Engineer: The starting design is an antibody Fv against a halobacterial output domain-containing protein from Pseudoalteromonas.

Target: MEVRFEKTSIITLESLREPVLSEVSDALYALQAAPNIEALVSVLGDDVELVDDMHFNIAIKLNYQHVAACLKVELKNNEEVIVTLNSYD

Starting Fv: VH: QVQLQQSGSEMARPGASVKLPCKASGDTNFIDAFHWVKQRHGHGPEWIGNIYPQIFYINYAEKFKNKVTLTVDRSSRTVYMHLSRLTSEDSAVYYCTRYSELTYPQYWGQGTSLTVSS VL: DILMTQTPLSLPVSLGDQASISCRSSQNLLESDGYTYLEWYLQRPGQSPKLLIYKVSNRYSGVPDRFSGSGSGTDFTLKISRVEAEDLGIYYCFQDYDDYYTFGGGTKLEIK

The predicted pose of the binder on its target:
């Protein structure tokens, strides 16, 4: 899927540090490589939370349980998404 | 201060490929995006694309999606622009620049002059 | 793609004149954070573009206060209150909206 960040999320992106930075990078790779949300779920499993027909979230977890960040994804169409990045740490 | 080192000039034949380096030196977190800009002689600048060197986030202008590939070597702090299937239309100066919407200082490389000739 | 249209294409001036350069975007550039990421650059002959103004109206470090930017939505203006010889060159507006980046076509500020 084609990914674009909301402008405010670029700020958060530029502030990331390890280990969160690598985990966000891996999630972005999976999101961009996936042709649709079903393919994404097959790769990321329960880290993907469906919100409604046009919205889902990707949890960025450390050590299996600690959610350090979240990608909030809005589907614009079948191949394009707008992403908001929230960092909790 | 960040300094961006580009090669001065490059020559290639039509149909070939070229790989243009942009090496960052000086104090940097190496997180902010690197942007590439094309400027043909006598023309205005054109934005090509950007790469965030520490994450998998790369954007291209539509015009350049099938021409350009951006890569990074984190160990050498070097971003590369790969140009494929060169034509005379690709003859230009190519600038790399570091750009952040928040922290701005904005830095420009000196540009690489690419000449594509038969 | 977002189009950026500059007027005039050429602006002949005498030193000491005021100059006004317009840039219009094909869509509203206001981001959800309440800012507009519209920039102005000057390119002198043989040089790379140099940043003058960011976020519509903020002067970059070292830029003289005779440069001012204004505007909102789709319409933006760069003003030079008193043109000096070092101000001659080509001015470009530049927009950044949700990772869509576009330069304007340029305005040449020249003597006479």

How does it sit?

Analyst: All structures and outcomes here are computational estimates, not measurements. Numbering runs sequentially along each chain; H: and L: mark the binder's heavy and light chains, and unprefixed residues are the target's. CDR-H2 lies against helical Leu13, Leu21 and Ser25 and reaches the strand at Phe5. CDR-H1 meets Glu14, while the light chain and H:Glu101 surround Lys7.

Engineer: Is L:Tyr37Leu with L:Asp99Trp an improvement?

Analyst: No, it's predicted to be on par, so neither stays. In CDR-L3, tryptophan reaches further than aspartate, packing against Arg4, Phe5, Lys7 and Ile10 and hydrogen-bonding to Phe5's backbone. But CDR-L1 loosens around Lys7 and Thr8, perhaps cancelling that gain.

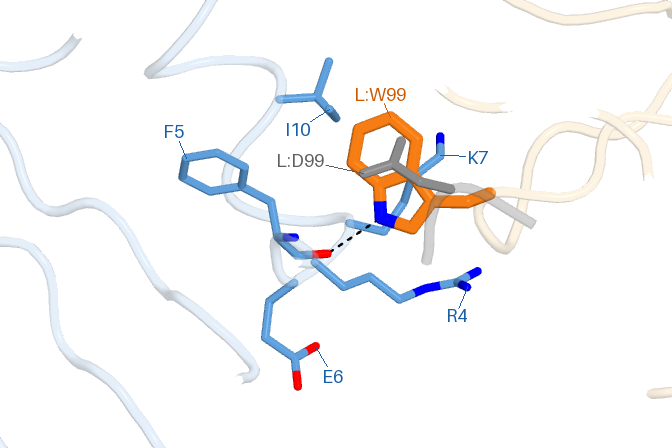
L:Asp99Trp beside Arg4, Phe5 and Lys7, with the old side chain gray, the new one orange and target residues blue. Throughout, dashed lines are the polar contacts of just the one model drawn; a bond that most other predictions lack is treated as absent in the text.

Engineer: Does L:Glu31Tyr make a better or a worse binder?

Analyst: A better one, by prediction, and it becomes the incumbent. This CDR-L1 glutamate only rests against Lys7. Tyrosine hydrogen-bonds to Glu6 and Lys7's backbone and packs against Lys7 and Thr8. A neutral ring that can donate a hydrogen bond plausibly suits acidic Glu6's surroundings. Elsewhere, L:Asp99 gains a salt bridge to Arg4 while L:Asp96 loses its bridge to Lys7.

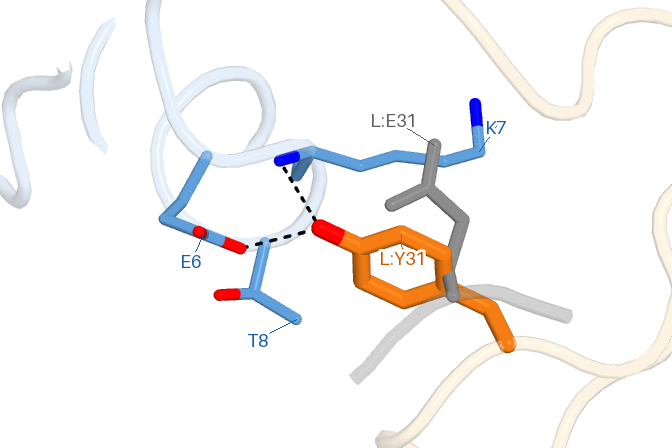
L:Glu31Tyr beside Glu6, Lys7 and Thr8.

Engineer: What happens to binding with H:Ile31Glu and L:Tyr31Asp?

Analyst: It likely drops sharply, so both are discarded. H:Ile31 packs against Glu14, Arg17 and Leu21, whereas glutamate only grazes the first two. L:Asp31 forfeits the tyrosine's hydrogen bonds and puts negative charge near Glu6. Either could be responsible.

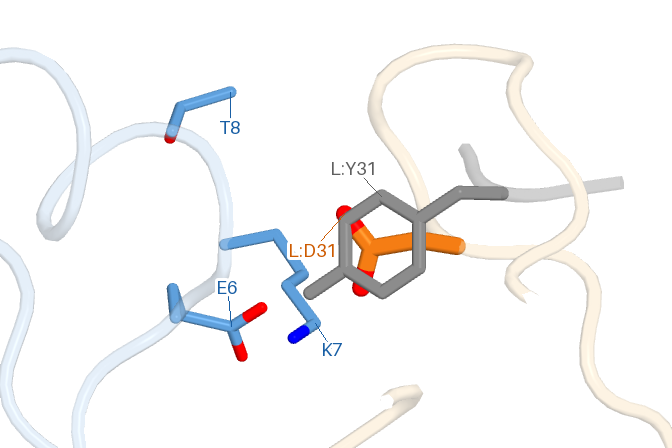
L:Tyr31Asp beside Glu6, Lys7 and Thr8.

Engineer: Will the target be bound less tightly after H:Ile55Tyr and H:Phe56Asn?

Analyst: No, more tightly in the model, and both join the incumbent. Isoleucine touches Leu13 and Ser25; tyrosine adds Leu21, Leu28 and a hydrogen bond to Leu13's backbone. Asparagine keeps phenylalanine's contact with Tyr29, and the backbone bond to Gln32 shifts from H:56 to H:55. The ring seems to suit this hydrophobic patch, though the swaps aren't separated.

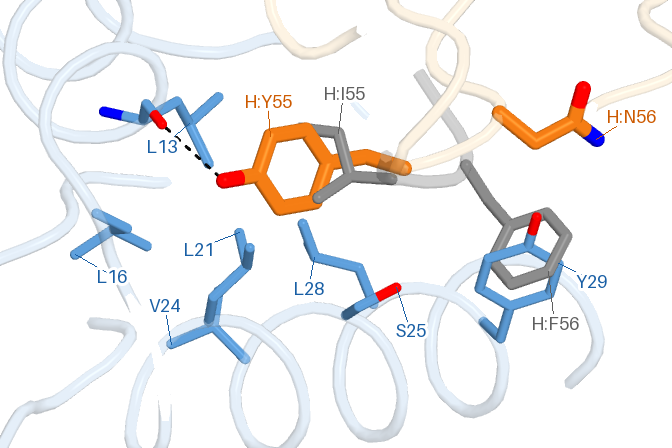
H:Ile55Tyr and H:Phe56Asn near Leu13, Leu21, Ser25 and Tyr29.

Engineer: Does L:Asp33Tyr with L:Tyr97Asp improve on the incumbent?

Analyst: No, it's a large predicted step backward. Beforehand, L:Asp33 rests on Thr8 and L:Tyr97 brushes Lys7. The variant has no reliable placement on the target, so contacts can't show which swap hurts.

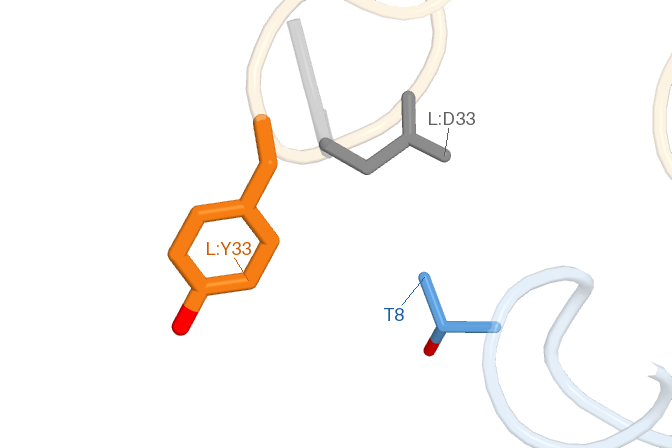
L:Asp33Tyr near Thr8, laid onto the earlier design's pose.

Engineer: Better or worse with H:Asp32Glu and L:Asp99Glu?

Analyst: Better, as computed, and both carry forward. In CDR-H1, aspartate holds its charge close to Glu14; the longer glutamate packs against it, perhaps with more room to turn its charge away. L:99 stays marginal near Arg4 and Phe5. H:Leu102 gains Ile11, L:Tyr97 gains a backbone bond to Lys7, and H:Tyr55 picks up Val24 while losing Leu28 and Gln32. Neither swap earns sole credit.

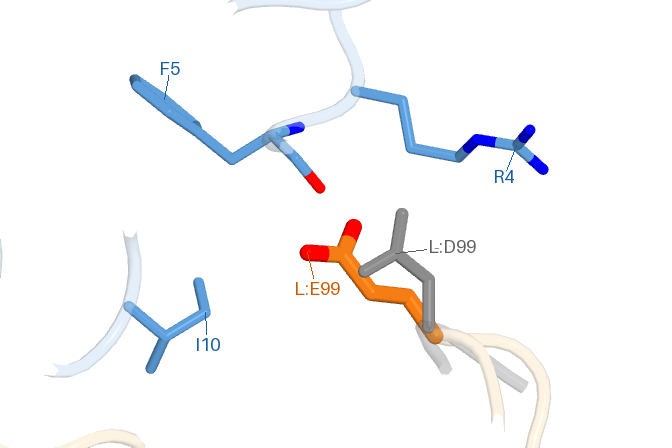
L:Asp99Glu near Arg4, Phe5 and Ile10.

Engineer: What does H:Tyr52Trp do to binding?

Analyst: It likely stays put, so tyrosine remains. Both rings pack against Ile10 and Glu14 from CDR-H2. Tryptophan adds Leu13, but L:Tyr97's bond to Lys7 disappears. The extra bulk appears tolerated without paying off.

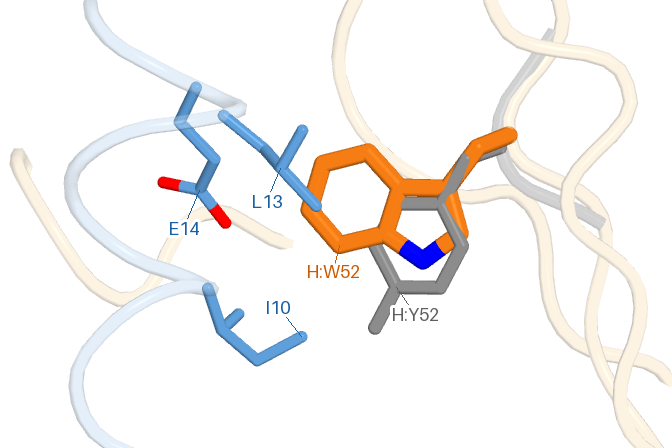
H:Tyr52Trp beside Ile10, Leu13 and Glu14.

Engineer: Is the target held less tightly after H:Asn56Asp and L:Asp33Thr?

Analyst: Yes, far less tightly by prediction, and the incumbent stands. The original residues skim Gln32 and rest on Thr8, respectively; the variant yields no trustworthy complex. L:Asp33 is again replaced in a collapse, but again with a partner swap, so its importance is only a suspicion.

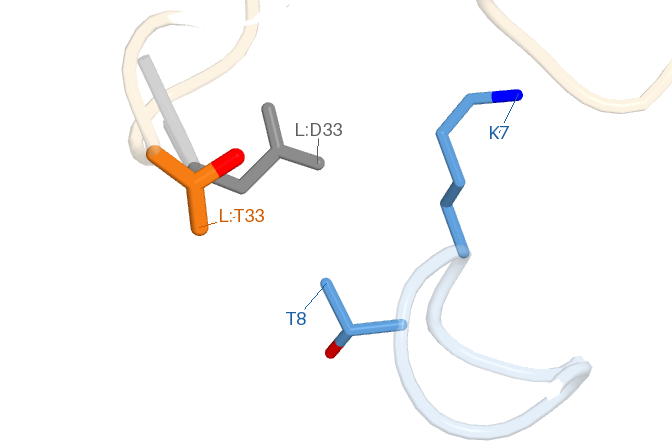
L:Asp33Thr near Lys7 and Thr8, laid onto the earlier design's pose.

Engineer: Is H:Tyr55Glu an improvement?

Analyst: No, it's a major predicted setback. Tyrosine covers Leu13, Leu21, Val24 and Ser25 and bonds to Leu13's backbone; with glutamate, no dependable pose emerges. Losing the ring and bringing charge to a greasy patch probably explains it.

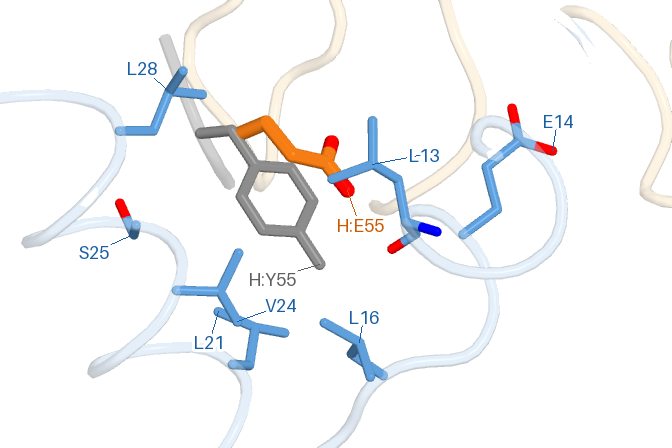
H:Tyr55Glu near Leu13, Leu21 and Val24, laid onto the earlier design's pose.

Engineer: Do H:Asn56Thr and L:Tyr37Leu make it better or worse?

Analyst: Neither; predicted binding stays comparable, and they aren't kept. Threonine packs against Tyr29 and hydrogen-bonds to Gln32, which asparagine hardly reaches. Leucine preserves tyrosine's packing on Lys7, while L:Tyr97's backbone bond goes. More contacts needn't mean a better design.

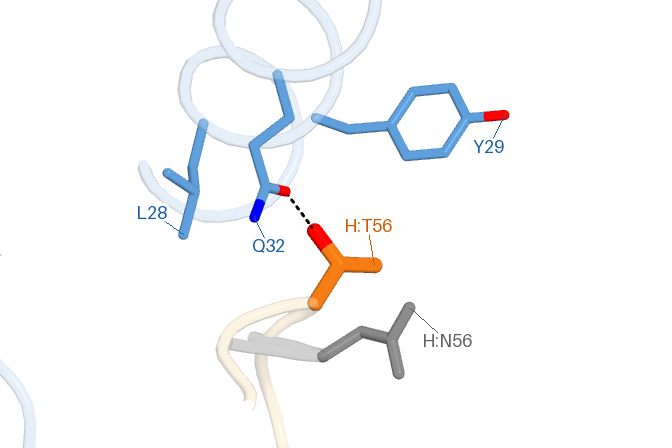
H:Asn56Thr beside Tyr29 and Gln32.

Engineer: What happens with H:Tyr55Thr and L:Tyr37Lys?

Analyst: Binding likely falls steeply, so the incumbent holds. Threonine retains only Ser25, giving up the hydrophobic patch and the bond to Leu13. Lysine still packs against Lys7, though it brings a like charge. The lost ring is the likelier cause, but isn't isolated.

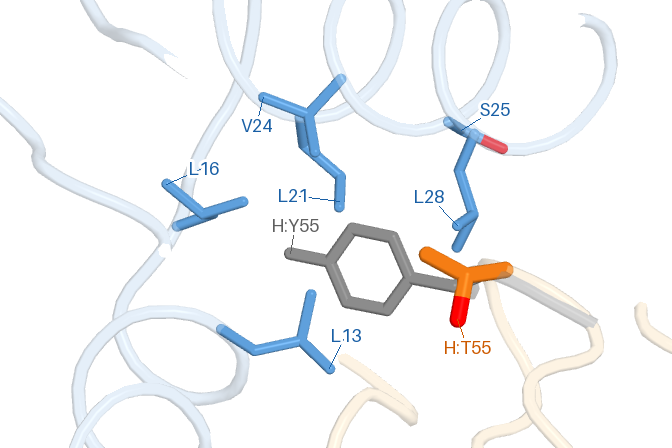
H:Tyr55Thr near Leu13, Leu21, Val24 and Ser25.

Engineer: Will H:Asn29Ser with H:Glu32Asp loosen binding?

Analyst: Yes, in the model, so both are dropped. In CDR-H1, serine loses asparagine's faint touch on Arg17, and aspartate restores the close like charge at Glu14. CDR-H3 gains backbone bonds to Glu14, but contacts with Ile11 and Val24 go. That fits a preference for glutamate at H:32, though serine may contribute.

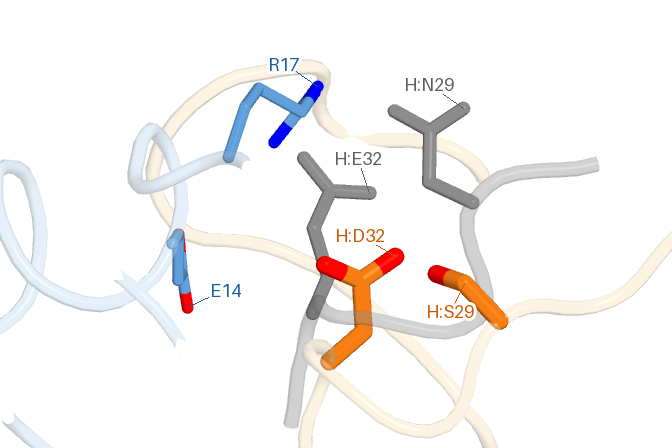
H:Glu32Asp and H:Asn29Ser near Glu14 and Arg17.

Engineer: Does H:Asn29Tyr with H:Tyr52Trp beat the incumbent?

Analyst: No, it's a predicted step backward. Tryptophan again adds Leu13, while H:Tyr29 finds no lasting contact. Since H:Tyr52Trp alone is neutral, suspicion falls on replacing H:Asn29, whose slight contact with Arg17 hardly explains the loss.

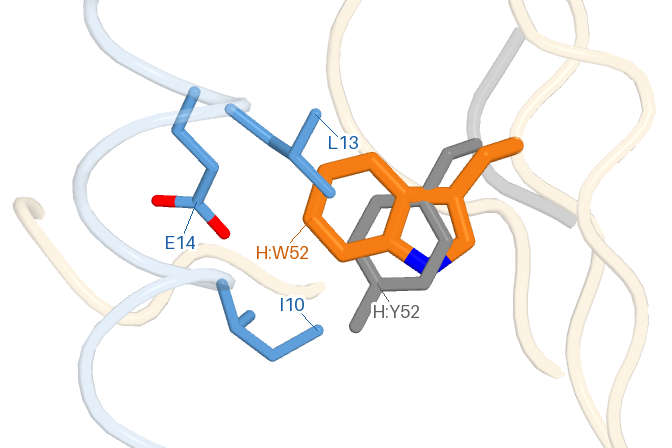
H:Tyr52Trp beside Ile10, Leu13 and Glu14.

Engineer: Is H:Tyr55His a better or a worse binder?

Analyst: Much worse, by prediction, and it's set aside. No credible docking remains. Histidine is aromatic but shorter and more polar, so it probably can't both cover the leucine patch and reach Leu13's backbone as tyrosine does.

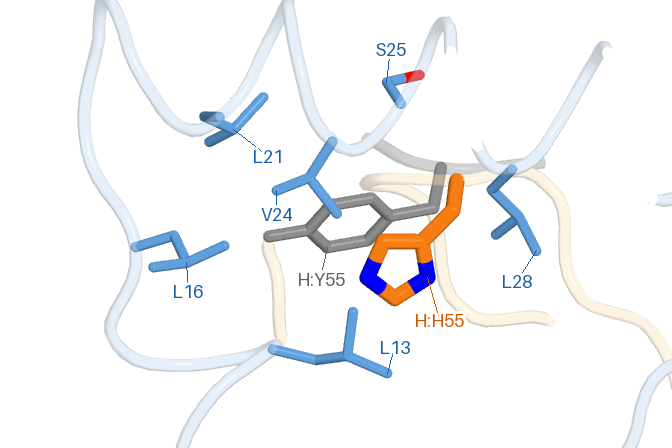
H:Tyr55His near Leu13, Leu21 and Val24, laid onto the earlier design's pose.

Engineer: What becomes of binding with H:Ile31Arg and H:Glu32Arg?

Analyst: It likely goes down, so neither stays. H:Arg32 keeps the packing on Glu14 and adds a salt bridge. However, H:Arg31 exchanges isoleucine's packing there for glancing contacts, including like-charged Arg17, and H:Tyr55 loses Val24. Those costs may outweigh the bridge.

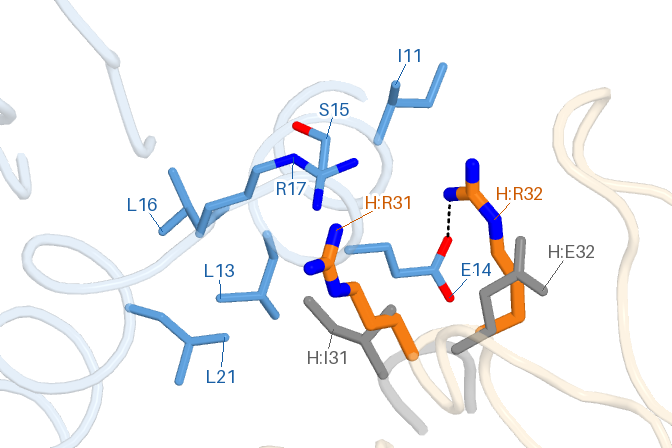
H:Ile31Arg and H:Glu32Arg near Glu14, Leu16 and Arg17.

Engineer: Is the target bound less tightly after H:Ile31Phe and H:Glu101Asp?

Analyst: No, about equally tightly as modelled, so the incumbent stays. Phenylalanine packs against Arg17 and Leu21 instead of Glu14, and aspartate preserves CDR-H3's salt bridge to Lys7. Keeping each position's chemical character may be enough.

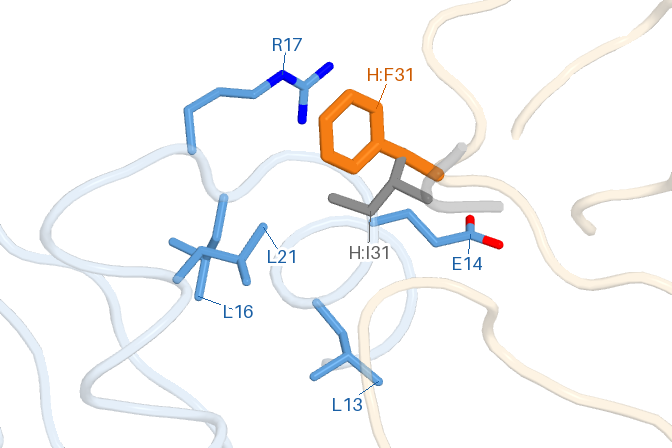
H:Ile31Phe near Glu14, Arg17 and Leu21.

Engineer: Which design is best overall?

Analyst: The one carrying L:Glu31Tyr, H:Ile55Tyr, H:Phe56Asn, H:Asp32Glu and L:Asp99Glu. It is predicted to bind far better than the start, with a confidently modelled interface.

Final Fv: VH: QVQLQQSGSEMARPGASVKLPCKASGDTNFIEAFHWVKQRHGHGPEWIGNIYPQYNYINYAEKFKNKVTLTVDRSSRTVYMHLSRLTSEDSAVYYCTRYSELTYPQYWGQGTSLTVSS VL: DILMTQTPLSLPVSLGDQASISCRSSQNLLYSDGYTYLEWYLQRPGQSPKLLIYKVSNRYSGVPDRFSGSGSGTDFTLKISRVEAEDLGIYYCFQDYDEYYTFGGGTKLEIK

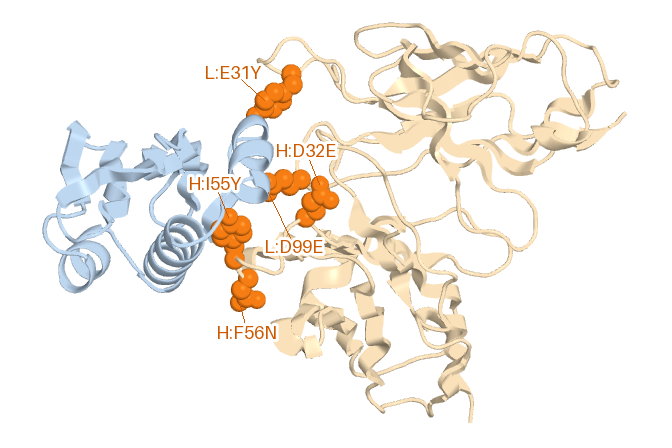
The whole final complex, with the target pale blue, the binder pale orange and side chains that differ from the start as orange spheres.

Engineer: What does this target want from a binder?

Analyst: The predictions favor tyrosine at H:55, covering Leu13, Leu21 and Val24 while bonding to Leu13's backbone, and tyrosine at L:31, bonding to Glu6 and Lys7. Around Glu14 they favor a hydrophobic H:31, an aromatic H:52 and, less certainly, glutamate at H:32. H:Tyr57 against the Phe5 strand and an acid at H:101 paired with Lys7 complete the modelled interface, though neither feature is tested by removal.

They argue against small or charged replacements at H:55, histidine included. From paired swaps, they also caution against charge at H:31, aspartate crowding Glu6 or Glu14, and replacing L:Asp33 or H:Asn29.